The target is a NIPSNAP domain-containing protein from Pseudomonadota. Its site is built from helices, strands and connecting loops, and the binder is a nanobody that reaches it with three loops, CDR1, CDR2 and CDR3. All structures and binding outcomes here are computed predictions, with no experiment behind them.

Target sequence: MMKQVIAATLLMGLALPAAAQEREPGKPVAVHFVKFKPGSLDRISEIESKYFDPAAEKVGIRPIIIRMASGDWDRQYIFPMKSMGDLDYTTTPENKAWLAEVDKLAGAPGSAQKLLAEWGGAIVRDKHDFGFSDQK

Starting nanobody: QVQLQESGGGLVQAGGSLRLSCAASGSDLSFNVVGWYRQAPGKQRELVAHSGLISPPKYADSVKGRFTISRDNAKNTVYLQMNSLKPEDTAVYYCNAKSRLPYAYALDYWGQGTQVTVSS

Co-folded model of the target and the binder:
Amino acid sequence: MMKQVIAATLLMGLALPAAAQEREPGKPVAVHFVKFKPGSLDRISEIESKYFDPAAEKVGIRPIIIRMASGDWDRQYIFPMKSMGDLDYTTTPENKAWLAEVDKLAGAPGSAQKLLAEWGGAIVRDKHDFGFSDQK
Amino acid sequence: QVQLQESGGGLVQAGGSLRLSCAASGSDLSFNVVGWYRQAPGKQRELVAHSGLISPPKYADSVKGRFTISRDNAKNTVYLQMNSLKPEDTAVYYCNAKSRLPYAYALDYWGQGTQVTVSS
Repeated sequence: MMKQVIAATLLMGLALPAAAQEREPGKPVAVHFVKFKPGSLDRISEIESKYFDPAAEKVGIRPIIIRMASGDWDRQYIFPMKSMGDLDYTTTPENKAWLAEVDKLAGAPGSAQKLLAEWGGAIVRDKHDFGFSDQK
Repeated sequence: QVQLQESGGGLVQAGGSLRLSCAASGSDLSFNVVGWYRQAPGKQRELVAHSGLISPPKYADSVKGRFTISRDNAKNTVYLQMNSLKPEDTAVYYCNAKSRLPYAYALDYWGQGTQVTVSS
């Protein structure tokens, strides 16, 4: 059973950059697939471009948004998370900051809730997945 | 459209048991934060049981040891097993599912509620 000795030798031969660089899991991400009501995509895009995206950029949590060219979904959203533990909570300091910024952009308290209700009300179906992205 | 449908409520004598079900359509509950809430007449809606994706389920102190939240992902359904029921458990019970959105706000889905009445 000498294969394990050979594998250990190969691991010892790896040149690692700086000793402080450890092997880590990839960065955790949430993935959200959404199908919207027919005819709603222009309004959804308006809400996102005018309010949701600028707010996300200001608070540093902007997702990657993929407009699907094929398949059963209209949008795929890929959202970085601080940790997988975020999955147990629907509210974080970043979430609260984003909501406050949407209210500010829309000009009144409670606007974010109304815009989210409109955005979410256009959803026919959705799916959430979770994973880890490769480090860049 | 995303919908939650509760069932399994009814009238039961104190000490009895009920199993509430919450079936979802339009969204996959396997990856949602789900919970059961209740509202007694004249009172605010309160959390009963919460099932996150990572941590063990959490329960209100008043129901710990008597109620159990569980999931059947194949049926896209969440359950609340309620044992040793007391008259104080009388309320309308609501299922809630929260989808984490990419903009960091969860979209709440609520069922219509199911009445649970526990007689002395």

Numbering is sequential along each chain, not by an antibody scheme. Target residues are labelled as such, and all others belong to the binder.

Step 1 tries I54→F and Y105→R. In CDR2, I54 rests on target L87 and D88, while Y105 in CDR3 lies against target L116. Does this variant lose affinity?

Result: No, predicted affinity is preserved, and the starting design stays. The binder shifts, F54 reaches target M84, and R105 forms a salt bridge with target D126. L101 leaves target W119 for other partners, so gains and losses may cancel.

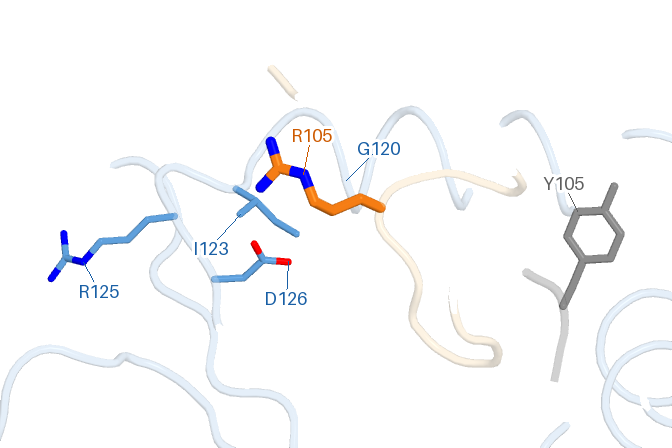
Y105→R near target I123, R125 and D126, with the old side chain gray, the new one orange and target residues blue. Dashes in these pictures mark polar contacts in a single prediction; the description keeps to bonds found in a majority of the models.

Step 2 combines L53→R, S55→R and Y103→I. L53 touches target L87 and F130, and S55 hydrogen-bonds to target D88. Y103 sits among target E48, F52, P63 and W98 and bonds to target D53. Is the set favourable or unfavourable?

Result: Neither; it looks neutral in the prediction and is set aside. Both arginines keep their backbone bonds to target D88. I103 moves to target I61 and E94, while Y105 takes over the bond to target D53, perhaps compensating.

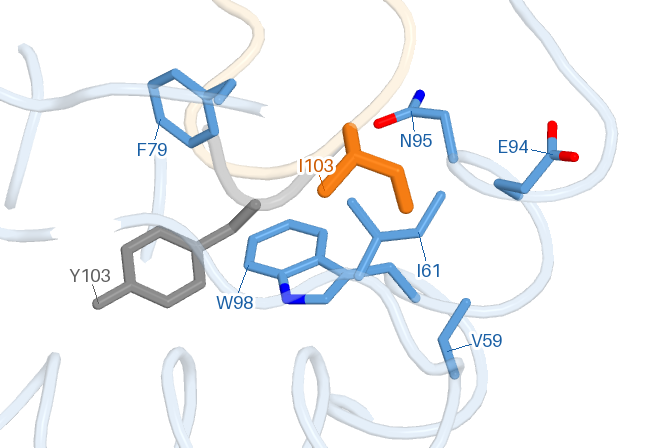
Y103→I beside target I61, F79, E94 and W98.

Step 3 makes G26→E and S55→Y. G26, in CDR1, has a backbone bond to target D126, and S55 holds target D88 through both side chain and backbone. Does the pair hurt binding?

Result: No, modelled binding is essentially unchanged, and neither mutation is kept. E26 has no lasting contact, but the S30 backbone picks up target D126. Y55 retains the backbone bond to target D88, suggesting that the serine hydroxyl is dispensable.

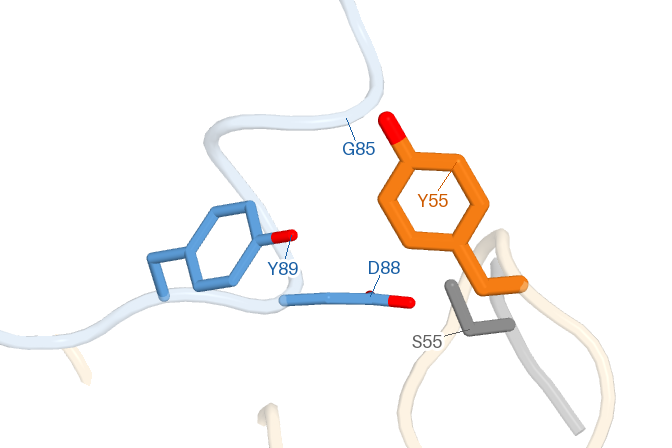
S55→Y with target G85, D88 and Y89.

Step 4 pairs I54→H, at the contact with target L87 and D88, with K58→L, at a position lacking a steady partner. Is this harmful or helpful?

Result: Neither, by prediction, so the starting design remains. H54 adds packing and a hydrogen bond to target M84, to no evident benefit, and L58 stays unengaged.

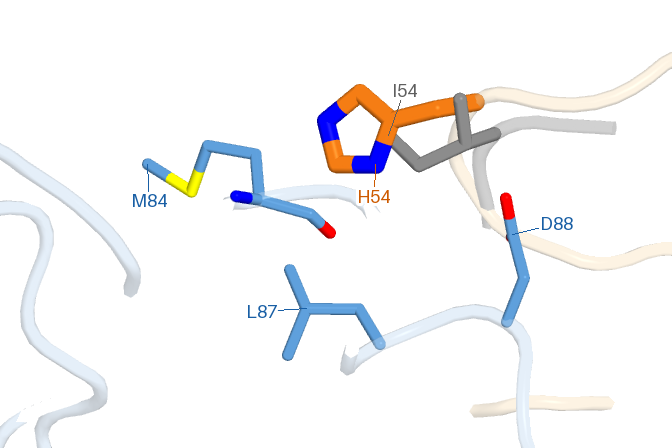
I54→H with target M84, L87 and D88.

Step 5 introduces S27→Y and R100→Y. S27 hydrogen-bonds to target D126, while R100 links the backbone of target Y89 with target H128. Claim: this variant binds better than the best design so far. Agree or disagree?

Result: Disagree; it is predicted to bind worse and is dropped. No reliable bound arrangement emerges, so contacts cannot explain the decline or single out either tyrosine.

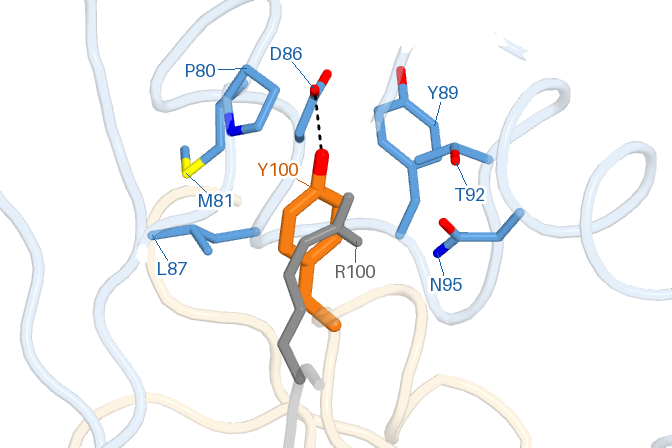
R100→Y near target D86, L87 and Y89.

Step 6 tries I54→V and P102→G. I54 lies on target L87 and D88, and P102 in CDR3 meets the rings of target Y77 and F79. Does this variant lose affinity?

Result: No, computed affinity holds, though the mutations are not adopted. V54 keeps the backbone bond to target D88, and G102 only grazes target F79. Y103 now touches that ring, possibly covering for the proline.

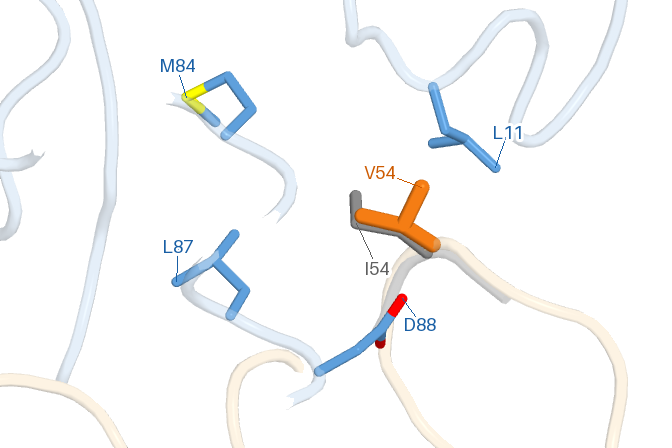
I54→V beside target M84, L87 and D88.

Step 7 brings F31→V, L101→S and Y105→Q. F31 leans on target H128 and F130, L101 on target W119, and Y105 on target L116. Are these mutations favourable or unfavourable?

Result: Neither; the predicted effect is neutral, and the starting design stands. V31 keeps the same partners, Q105 lies along target L99 and L116, and S101 just brushes target F79. None of the three original side chains seems essential here.

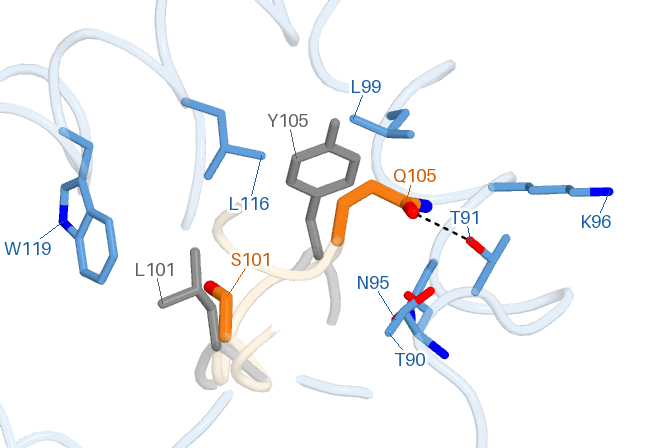
Y105→Q and L101→S near target L99, L116 and W119.

Step 8 makes L101→I and P102→Y. The leucine touches target W119, and the proline touches target Y77 and F79. Does the pair hurt binding?

Result: No, it helps predicted binding, and both mutations carry forward. In a shifted pose, I101 spans target L116 and W119. Y102 enters an aromatic pocket formed by target F52, Y77, F79, W98 and W119, touches target E48 and hydrogen-bonds to target D53. Burying a ring while satisfying its hydroxyl plausibly helps, although this step cannot separate the two mutations.

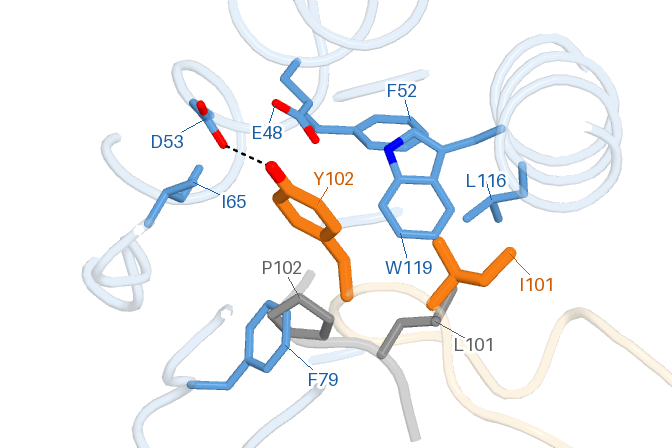
P102→Y and L101→I among target F52, D53, F79, L116 and W119.

Step 9 combines F31→I, I54→L and Y102→S. F31 now lies along target H128, D129 and F130, I54 contacts target D88, and Y102 occupies the aromatic pocket. Is this harmful or helpful?

Result: Harmful, according to the prediction, so it is discarded. I31 and L54 retain the old contacts, but S102 touches only target F79. The binder shifts, and I101 lets go of target L116 and W119. Serine is probably too small to replace the ring.

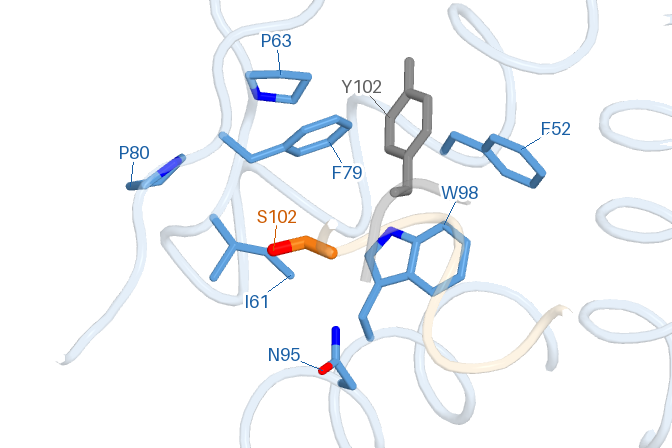
Y102→S with target F52, F79 and W98.

Step 10 changes CDR1 with D28→G and V33→I. D28 only skims target D126 and K127, and V33 hardly reaches target L87. Claim: this variant binds better than the best design so far. Agree or disagree?

Result: Agree; modelled binding improves, and both mutations are kept. The G28 and S30 backbones bond to target D126, replacing bonds from G26 and S27. S30 also bonds to target H128, and I33 rests on target D88. Removing a negative charge near target D126 may let the loop settle along the strand, though the larger isoleucine could also contribute.

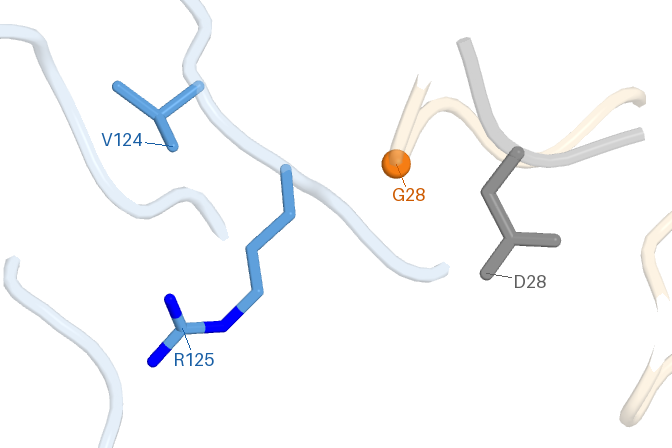
D28→G near target V124 and R125.

Step 11 tries R100→K, Y103→R and Y105→F. R100 touches target L87, and Y103 nestles among target I61, F79, N95 and W98. Y105 lies on target Y89 and T90 and bonds to the backbone of target L87. Does this variant lose affinity?

Result: Yes, predicted affinity falls sharply, and the set is dropped. R103 keeps similar partners but brings a charge into largely nonpolar surroundings. F105, lacking a hydroxyl, loses the bond to target L87, and K100 trades its packing for a backbone bond to target H128. CDR1 loses bonds too, so several costs may add up.

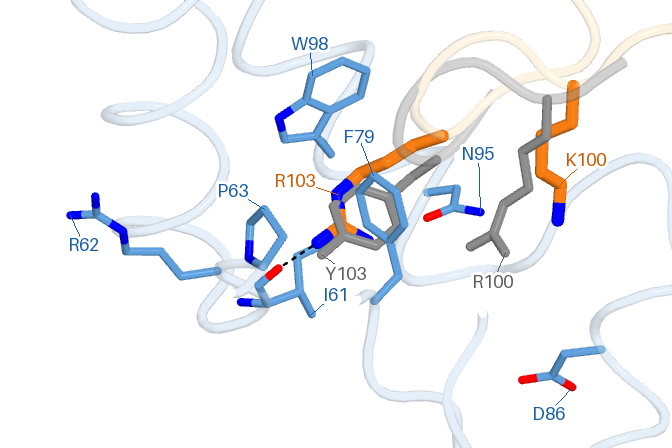
Y103→R and R100→K near target I61, F79, N95 and W98.

Step 12 brings G28→S, L53→V and Y103→F. G28 bonds to target D126, and L53 contacts target D88 and F130. Y103 touches target F79 and W98, with its hydroxyl bonded to the backbone of target I61. Is the set favourable or unfavourable?

Result: Favourable in the prediction, and all three join the best design so far. S28 and V53 preserve their backbone bonds, and V53 adds target L87. F103 fits against target A56, I61, F79 and W98, while A104 also gains target W98. Better nonpolar packing may outweigh the lost hydroxyl bond, but no single mutation can take the credit.

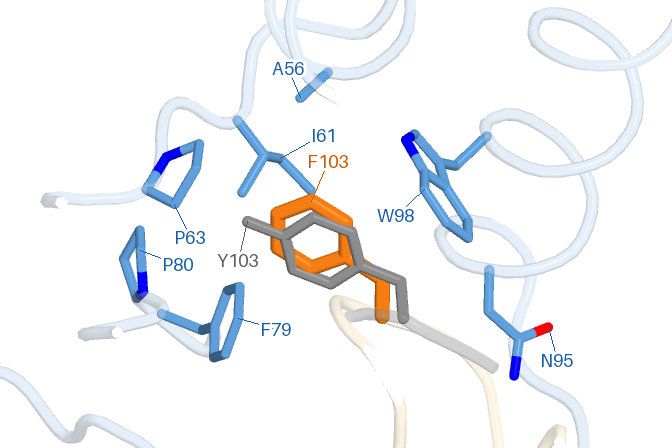
Y103→F among target A56, I61, F79 and W98.

Step 13 makes I101→L, Y102→K and Y105→I. I101 touches target L116 and W119, Y102 bonds to target D53 within the pocket, and Y105 covers target L87, Y89 and T90. Do these mutations hurt binding?

Result: Yes, computed binding suffers greatly, and none is kept. K102 forms a salt bridge with target E48, which probably cannot repay the cost of placing a charge among aromatic rings. Other losses may matter too: I105 leaves the target loop for target L99, and L101 holds only target W119.

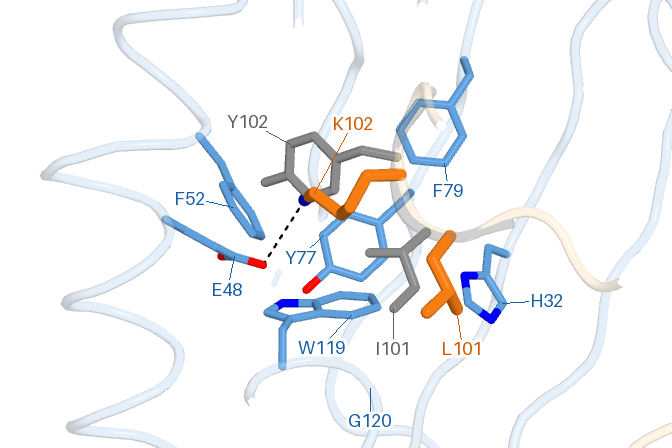
Y102→K and I101→L with target E48, F52, Y77 and W119.

Step 14 pairs I33→R with S99→N. I33 sits against target D88, and S99 makes only faint contact with target H128. Is this harmful or helpful?

Result: Harmful to predicted binding, so the pair is left behind. R33 touches target D88 without forming a salt bridge. N99 bonds to target D126 and H128, while S30 and N32 lose contacts with those residues. The new bonds may simply disturb a better CDR1 arrangement.

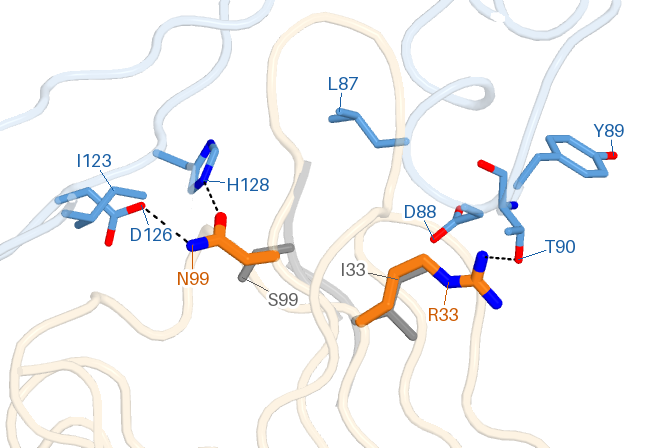
I33→R and S99→N near target D88, D126 and H128.

Step 15 introduces Y102→A and F103→Y. Y102 sits in the aromatic pocket, and F103 meets target A56, I61, F79 and W98. Claim: this variant binds better than the best design so far. Agree or disagree?

Result: Disagree; it is expected to bind far worse and is rejected. The pose moves, leaving A102 with only target F79, and Y103 with target I61 and F79. Since earlier designs accommodate tyrosine at 103, the missing ring at 102 is the likelier main cause.

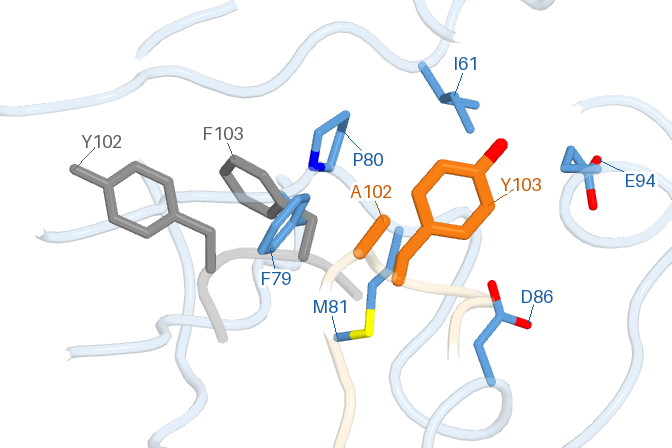
F103→Y and Y102→A near target I61, F79 and E94.

Step 16 tries I101→L and Y102→G. I101 rests on target L116 and W119, while Y102 contacts the pocket's rings and target D53. Does this variant lose affinity?

Result: Yes, much of its predicted affinity is lost, and it is not retained. L101 keeps both partners, but G102 scarcely reaches target F79, which points to the vacated pocket. Glycine is probably tolerated in step 6 because there it replaces a proline that never fills this space.

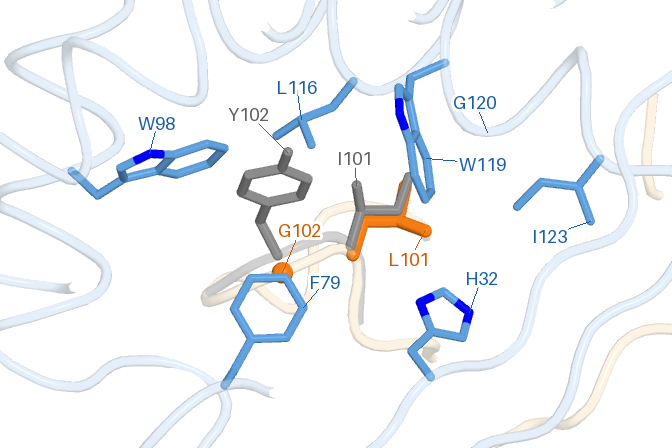
Y102→G and I101→L with target F79, W98, L116 and W119.

The overall best design comes from step 12. It carries D28→S (by way of glycine), V33→I, L53→V, L101→I, P102→Y and Y103→F. It is predicted to bind far better than the start, with a confidently modelled interface.

Final nanobody: QVQLQESGGGLVQAGGSLRLSCAASGSSLSFNIVGWYRQAPGKQRELVAHSGVISPPKYADSVKGRFTISRDNAKNTVYLQMNSLKPEDTAVYYCNAKSRIYFAYALDYWGQGTQVTVSS

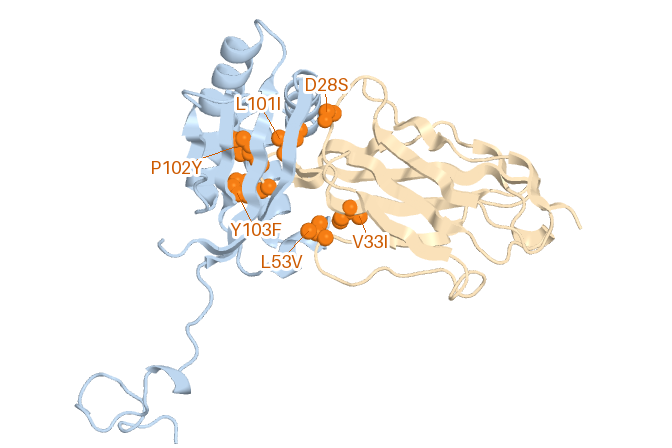
The whole final complex, with the target pale blue, the binder pale orange and side chains that differ from the start as orange spheres.

For this target, the predictions favor an aromatic CDR3. Tyrosine at 102 fills the pocket and bonds to target D53, phenylalanine at 103 covers the neighbouring nonpolar patch, and isoleucine at 101 meets target L116 and W119. Tyrosine at 105 offers both a ring and a hydroxyl to the loop around target L87.

Around this core, they favor small, uncharged residues at 28 and 30 that bond along target D126 to H128, with branched nonpolar side chains at 33 and 53. Positions 53 to 55 hold target D88 largely through their backbone and accept varied side chains.

The mutations to avoid, judging from combinations with weaker predicted binding, are tyrosines at 27 and 100 together, arginine at 33 with asparagine at 99, a positive charge at 103, and above all a small or positively charged residue in place of Y102.